Side-chain swaps in a minibinder against a Desulfobacterales antitoxin subunit

The starting design is a 79-residue helical minibinder that sets its first two helices, and the loop between them, against the antitoxin subunit of a toxin-antitoxin system from Desulfobacterales. All structures and effects on binding described here are computed predictions, and none has been measured.

Target sequence: MSDLIKENFQKILQSLEMIKKRFETIKTPDDFVLSNEGITLLDSISMRLQVVGELLKKIDKHDNTFLNQYPSIEWQQIMRLRDIISHHYDSIDNEIVFDICTNHITKLETAIREILN

Starting design: MSERDRRAIESFVSKASRLVNKGIAKGAFKDPHLRRRPIRLIRKKARRAAERVGPELHPLIRGVEEYFIRRIEEAARAR

Predicted starting complex, target first:
Amino acid sequence: MSDLIKENFQKILQSLEMIKKRFETIKTPDDFVLSNEGITLLDSISMRLQVVGELLKKIDKHDNTFLNQYPSIEWQQIMRLRDIISHHYDSIDNEIVFDICTNHITKLETAIREILN
Amino acid sequence: MSERDRRAIESFVSKASRLVNKGIAKGAFKDPHLRRRPIRLIRKKARRAAERVGPELHPLIRGVEEYFIRRIEEAARAR
């Protein structure tokens, strides 16, 4: 595994850890939009998710066969997180962000740790 | 009304009710900045529900949409 790929996966893990910490106080999708703190967390987490997608695009550009070795992860969907979260550049979709944080972050983190092991 | 139509309407009502009730309970809607996104979310969910059901149910969906938006606006003025 190249140093560039390893470095970018390590940056992705850092972003996932930030997302998990910021998500700790959010119990429902509505919490993202019913307070100024919730809105700040939604914007912050969404930015980190987009960075994760961009770092994956860098890995795929460097070696377009690497991610195919791990087909259990929907890498193309993660690389399109910006469009998924902000459908046609509308406001951020708090339901989609909540679902990603609740159901997908830990699986992605685990997969990347296995890749780096 | 089909089972698919019922599920679409129930999903819309459930999610809109949860959002509006929680916002009222927190006093969130007294802040104008906190009304805009919930209102946009209710309108978006109404459009999605309307796309999934027959046009004969569109007046029902519009009525539910207007009801929840009115509840937000009334909560904004509550003393």
């Amino acid at each position: 595994m190249s140093d560039l790929i390893k470095e970018n996966f390590q940056k992705i893990l850092q972003s996932l850890e930030m997302i998990k910490k910021r998500f700790e106080t959010i119990k429902t999708p509505d919490d993202f939009v019913l307070s100024n703190e919730g809105i700040t967390l939604l914007d912050s987490i969404s930015m980190r998710l987009q960075v994760v997608g961009e770092l994956l695009k860098k890995i795929d550009k460097h070696d377009n066969t690497f991610l195919n070795q791990y087909p259990s992860i929907e890498w193309q969907q993660i690389m399109r997180l910006r469009d998924i979260i902000s459908h046609h550049y509308d406001s951020i979709d708090n339901e989609i962000v909540f679902d990603i944080c609740t159901n997908h972050i830990t699986k992605l983190e685990t997969a990347i740790r296995e890749i780096l092991n | 009304m089909s089972e698919r139509d019922r599920r679409a309407i129930e999903s819309f009502v459930s999610k809109a009710s949860r959002l509006v009730n929680k916002g009222i309970a927190k006093g969130a809607f007294k802040d104008p900045h906190l009304r805009r996104r919930p209102i946009r979310l209710i309108r978006k969910k109404a459009r999605r529900a309307a796309e999934r059901v027959g046009p004969e149910l569109h007046p029902l969906i519009r009525g539910v949409e207007e009801y929840f938006i009115r509840r937000i606006e009334e909560a904004a003025r509550a003393r």

The binder's Leu19, Lys22, Lys26, Ala28, Phe29 and Leu34 gather around the target's own Leu34, while binder Arg37 and Leu41 rest against target Val33. Salt bridges border this hydrophobic patch. Binder Arg18 pairs with target Asp30 and Glu95, and binder Lys22, Arg37, Lys44 and Lys45 pair with target Asp31, Asp43, Asp93 and Glu95, respectively. Each round makes one swap in the template, the best design so far, which is initially the starting design.

Round 1 makes G23F, and the predicted effect is strongly negative. Gly23, in the binder's first helix, only grazes target Leu34, and with phenylalanine there the binder cannot be placed reliably on the target. A ring probably needs more room than this close approach allows.

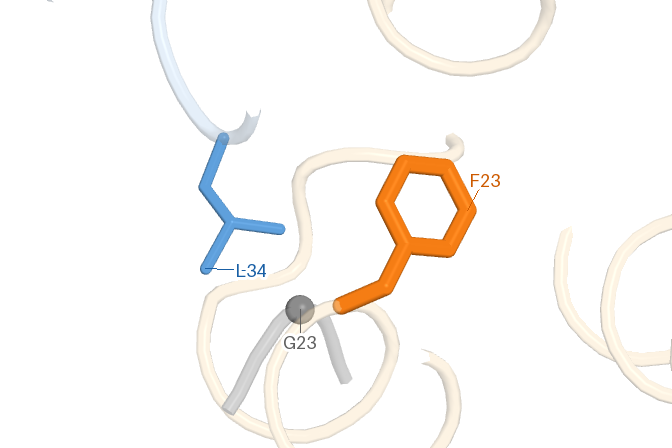
G23F beside target Leu34, with the old side chain in gray, the new one in orange and the target in blue. Each close-up shows one of several predicted models, with close polar atoms joined by dashes; the discussion ignores those that don't recur across predictions.

In round 2, K45N leaves predicted binding about the same. Lys45, in the binder's second helix, forms a salt bridge with target Glu95, which the shorter, neutral asparagine hardly reaches. That charge pair appears dispensable, and the template keeps lysine.

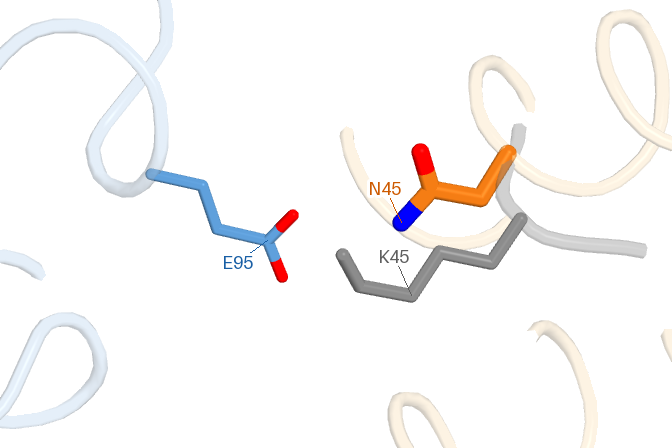
K45N with target Glu95.

G23N, in round 3, is predicted to weaken binding greatly. Replacing the glycine next to target Leu34 again leaves the binder without a dependable placement. Since a modest polar side chain fails much as a large nonpolar one does, the likely constraint is space, and Gly23 stays.

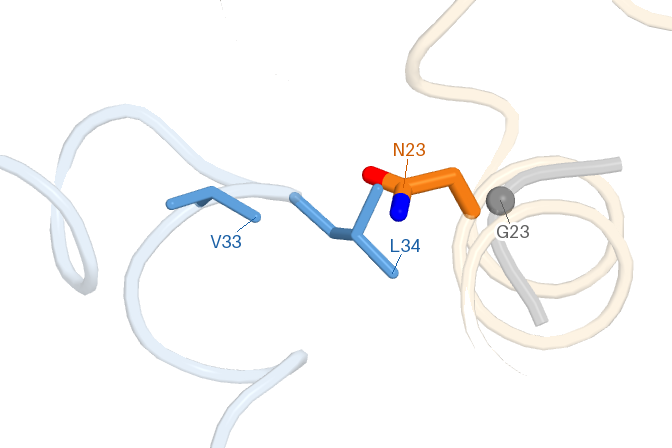
G23N laid onto the earlier design's pose, with target Val33 and Leu34.

Round 4 tests R37W, which brings a predicted loss and is dropped. From the second helix, binder Arg37 lies against target Val33 and pairs with Asp43. Tryptophan gives up both interactions and leans on target Ile39 instead, which apparently does not make up for them.

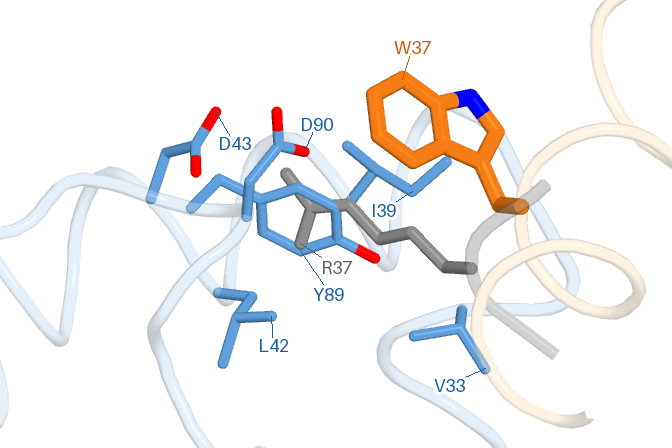
R37W among target Val33, Ile39, Leu42, Asp43, Tyr89 and Asp90.

L41Q makes little predicted difference in round 5. This second-helix position trades nonpolar contact with target Val33 for a hydrogen bond to target Asn94, and binder Arg18 loses its salt bridge to Glu95. The new bond may offset the losses, but the template retains leucine.

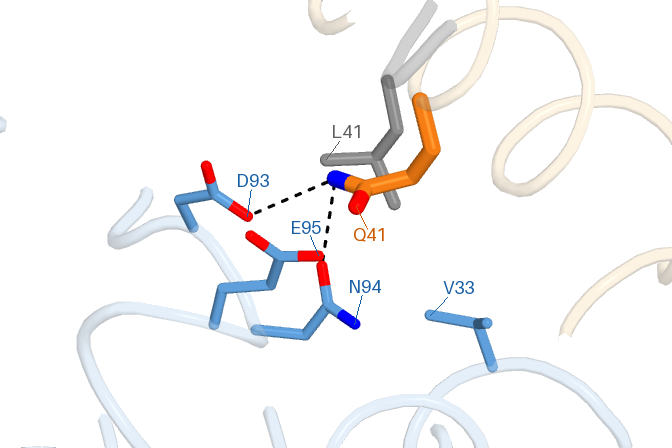
L41Q with target Val33, Asp93, Asn94 and Glu95.

Round 6 brings R48K, with a neutral predicted effect. Further along the second helix, binder Arg48 only brushes target Asp93, whereas lysine forms a salt bridge with it. Exposed charge pairs often yield little because water competes for both partners, which may apply here. The swap is not kept.

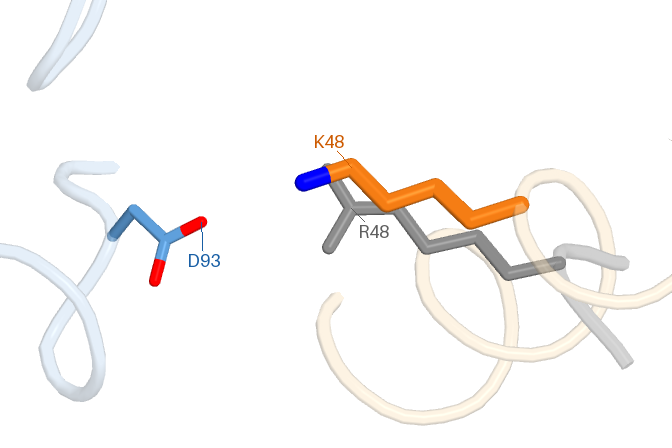
R48K with target Asp93.

In round 7, the K44E variant is predicted to bind about as well as the template and is set aside. Reversing this second-helix charge removes the salt bridge to target Asp93 and leaves glutamate in marginal contact with target His87 and His88. The lysine thus seems to offer little net benefit.

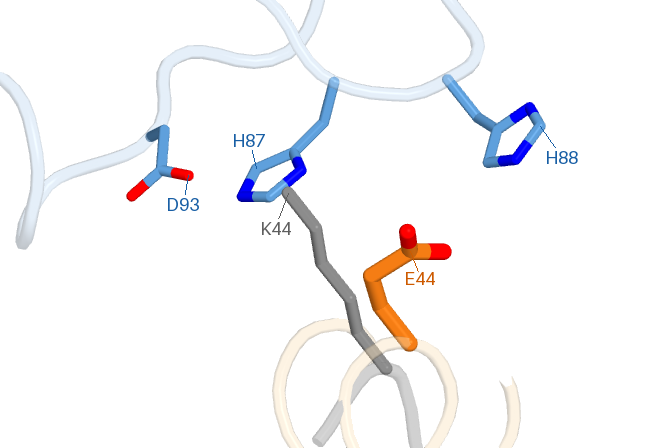
K44E with target His87, His88 and Asp93.

Round 8 makes P38N, and the result is a large predicted gain. Pro38, in the binder's second helix, scarcely meets target Val33 and Leu34. Asparagine fits against Val33 and hydrogen-bonds to its backbone, which proline's side chain cannot do. Binder Leu19 now reaches Val33 too, binder Lys22 leaves target Thr28 and Asp31 for contact and a salt bridge with Asp30, and binder Lys44 loses its pairing with Asp93. The backbone bond is a plausible source of the gain, although removing a proline may also let the helix settle better. The P38N design becomes the template.

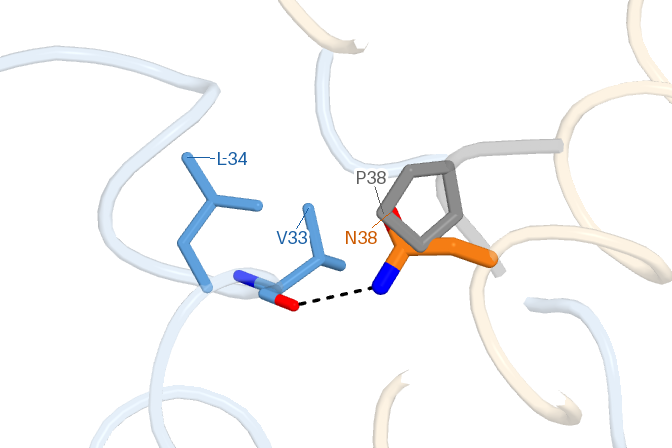
P38N with target Val33 and Leu34.

K44A, in round 9, is predicted to strengthen binding. In this template, binder Lys44 presses against target His88 and Ser91 without a salt bridge. Alanine only skims Ser91, and binder Arg48 gains contact with target Asp93. Given that glutamate was neutral here, albeit on the earlier template, the benefit may come from shedding bulk or from alanine's preference for helices. Ala44 is carried forward with Asn38.

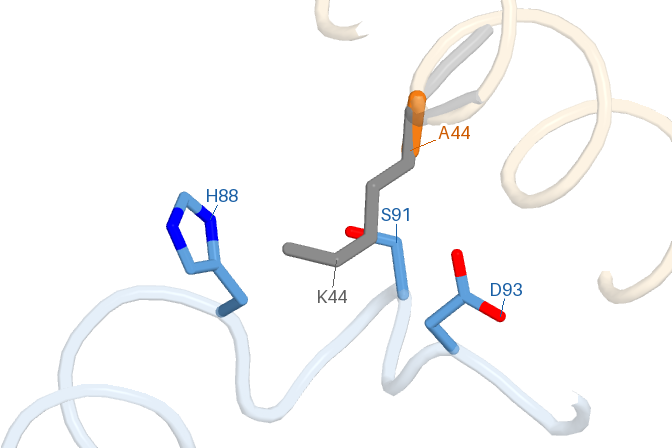
K44A with target His88, Ser91 and Asp93.

Round 10 tests E51D and finds no appreciable predicted change. Neither acid holds a steady contact with the target from this second-helix position, so shortening the side chain has little to disturb. Glu51 remains.

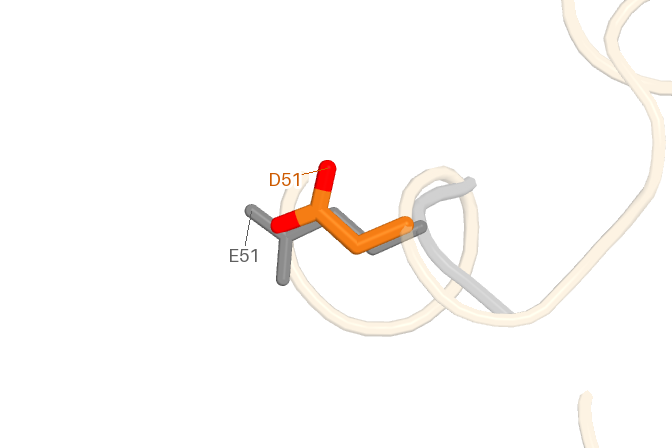
E51D, with no target residue near enough to be drawn.

For R37Y, in round 11, the predicted effect is positive. Binder Arg37 at this stage contacts target Ile39 and pairs with Asp43. Tyrosine forgoes the salt bridge and covers both Val33 and Ile39. Further along the helix, binder Arg47 and Arg48 come against target Tyr89, and Arg48 hydrogen-bonds to the backbone of target Ser91. Binder Asn38 loses its packing against Val33, and binder Lys45 loses a salt bridge it had made with Asp93. A single ring seems to span this hydrophobic surface better than the bulkier tryptophan, although that was tested on a different template. Tyr37 joins the template.

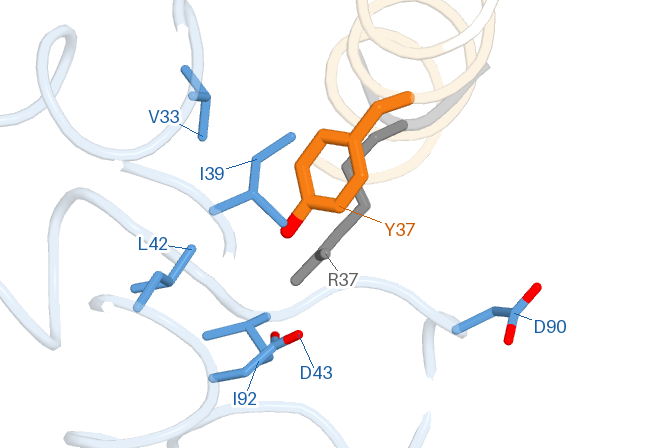
R37Y among target Val33, Ile39, Leu42, Asp43, Asp90 and Ile92.

Round 12 makes I61V, and predicted binding holds level. Position 61 is in the binder's third helix, where neither isoleucine nor the smaller valine engages the target consistently. The template is unchanged.

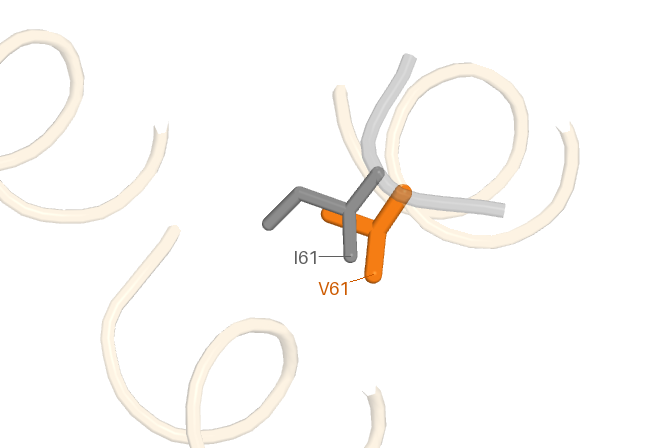
I61V, with no target residue close enough to show.

R48E has little predicted effect in round 13 and is not adopted. Binder Arg48 lies against target Tyr89 and Asp93, bonds to the Ser91 backbone and forms a salt bridge with Asp93. Glutamate replaces all this with a negative charge near Asp93, and binder Glu51 loses the hydrogen bond and packing it had acquired with Tyr89. The contacts would suggest a loss and do not explain the result.

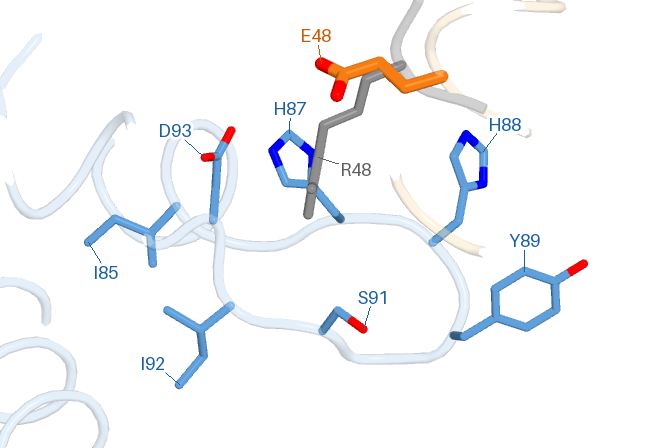
R48E among target Ile85, His87, His88, Tyr89, Ser91, Ile92 and Asp93.

In round 14, K15D is predicted neither to strengthen nor to weaken binding noticeably. Both side chains touch target Glu95 from the binder's first helix, though aspartate brings a like charge close to it. Solvent may screen the repulsion. Lys15 stays.

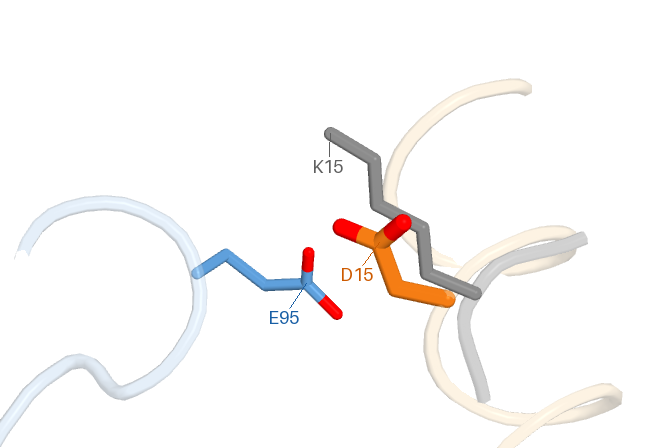
K15D with target Glu95.

Round 15 tries R40K, which is predicted to bind on a par with the template. Binder Arg40, in the second helix, has no lasting target contact, while lysine meets target Asp90 and hydrogen-bonds to its backbone. An added backbone bond is therefore no guarantee of a predicted gain, and arginine is retained.

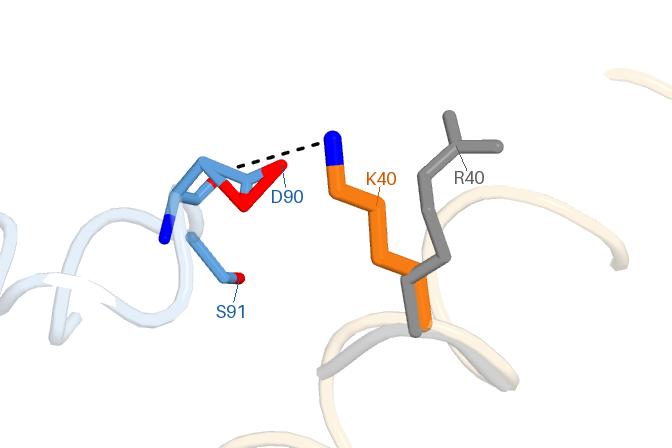
R40K with target Asp90 and Ser91.

With K26E, in round 16, the predicted effect is negligible. Lys26, in the binder's first helix, rests on target Leu34. Glutamate largely withdraws from it, and binder Lys22 loses its packing against target Asp30. The other binder residues around target Leu34 probably cover it well enough. The template keeps Lys26.

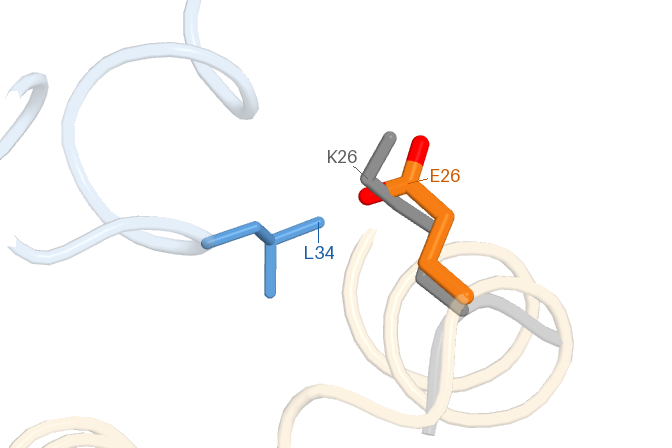
K26E with target Leu34.

Round 17 makes Y37L, and the variant is predicted to bind far worse. Leucine still touches target Val33 and Ile39, as tyrosine does, but its surroundings shift. Binder Leu34 moves from target Asn36 to Ile39, binder Leu19 loses Val33, and binder Lys45 loses a hydrogen bond to target Asn94. Hydrophobicity alone appears insufficient, and the longer, flat tyrosine may hold the helices in a position that suits the neighboring contacts. Tyr37 stays.

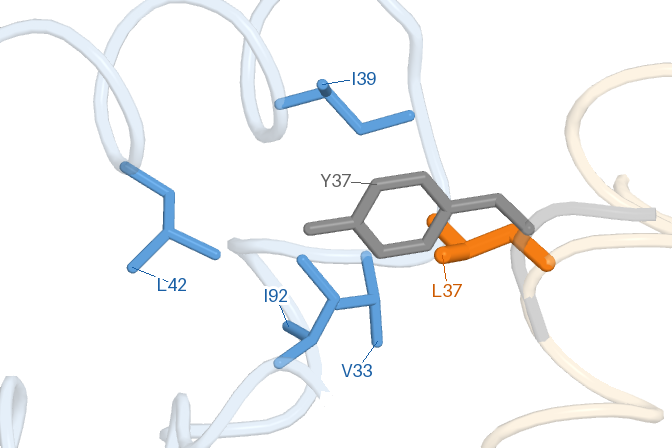
Y37L with target Val33, Ile39, Leu42 and Ile92.

R47L, in round 18, leaves predicted binding essentially where it was. Both arginine and leucine lie against target Tyr89 from the second helix, suggesting that this contact does not need a charge. The swap is not carried forward.

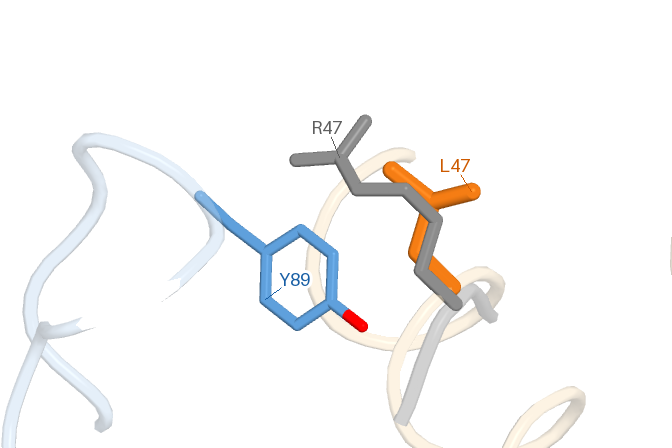
R47L with target Tyr89.

In round 19, G23W produces a large predicted loss and is rejected. Where glycine hardly meets target Leu34, tryptophan presses against it and hydrogen-bonds to the backbone of target Val33, but binder Phe29 loses its hold on that leucine. Despite the new contacts, the side chain probably crowds the space that receives target Leu34, as inferred for phenylalanine and asparagine.

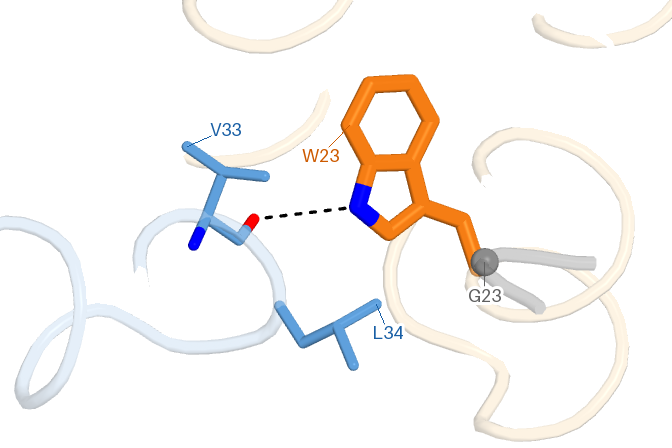
G23W with target Val33 and Leu34.

The best design overall is P38N+K44A+R37Y. It is predicted to bind far better than the starting design, and its interface is modelled with confidence.

Final design: MSERDRRAIESFVSKASRLVNKGIAKGAFKDPHLRRYNIRLIRAKARRAAERVGPELHPLIRGVEEYFIRRIEEAARAR

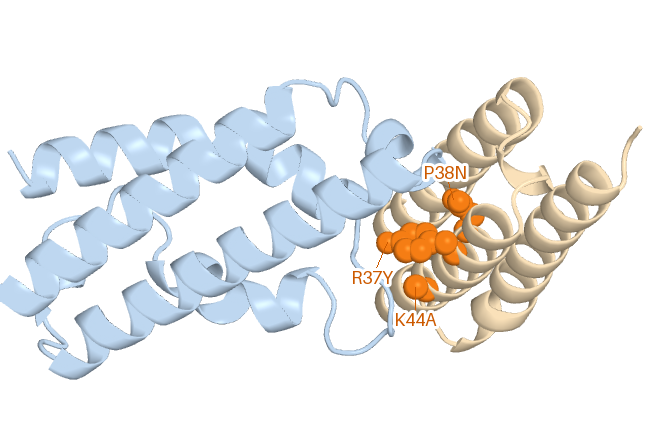
The whole final complex, with the target in pale blue, the binder in pale orange and the side chains changed by P38N+K44A+R37Y as orange spheres.

The predictions favor a binder that fits closely around target Val33, Leu34 and Ile39. Nonpolar side chains at binder positions 19, 28, 29 and 34 enclose the target leucine, with glycine at 23 apparently leaving it room. Position 38 does better with an asparagine that bonds to the Val33 backbone than with proline, position 37 with a tyrosine spanning Val33 and Ile39, and position 44 with a small alanine. Binder Leu41 also covers Val33, though glutamine is tolerated there in the starting design.

The charged border seems more forgiving. Binder Arg18 and Lys22 pair with target Asp30 in the final model, but neither is tested by a swap, and the single swaps at binder positions 15, 26, 40, 45, 47, 48 and 51 barely move predicted binding. What the predictions disfavor is adding bulk at position 23 or putting leucine or tryptophan at 37, even when the new side chain makes contacts of its own.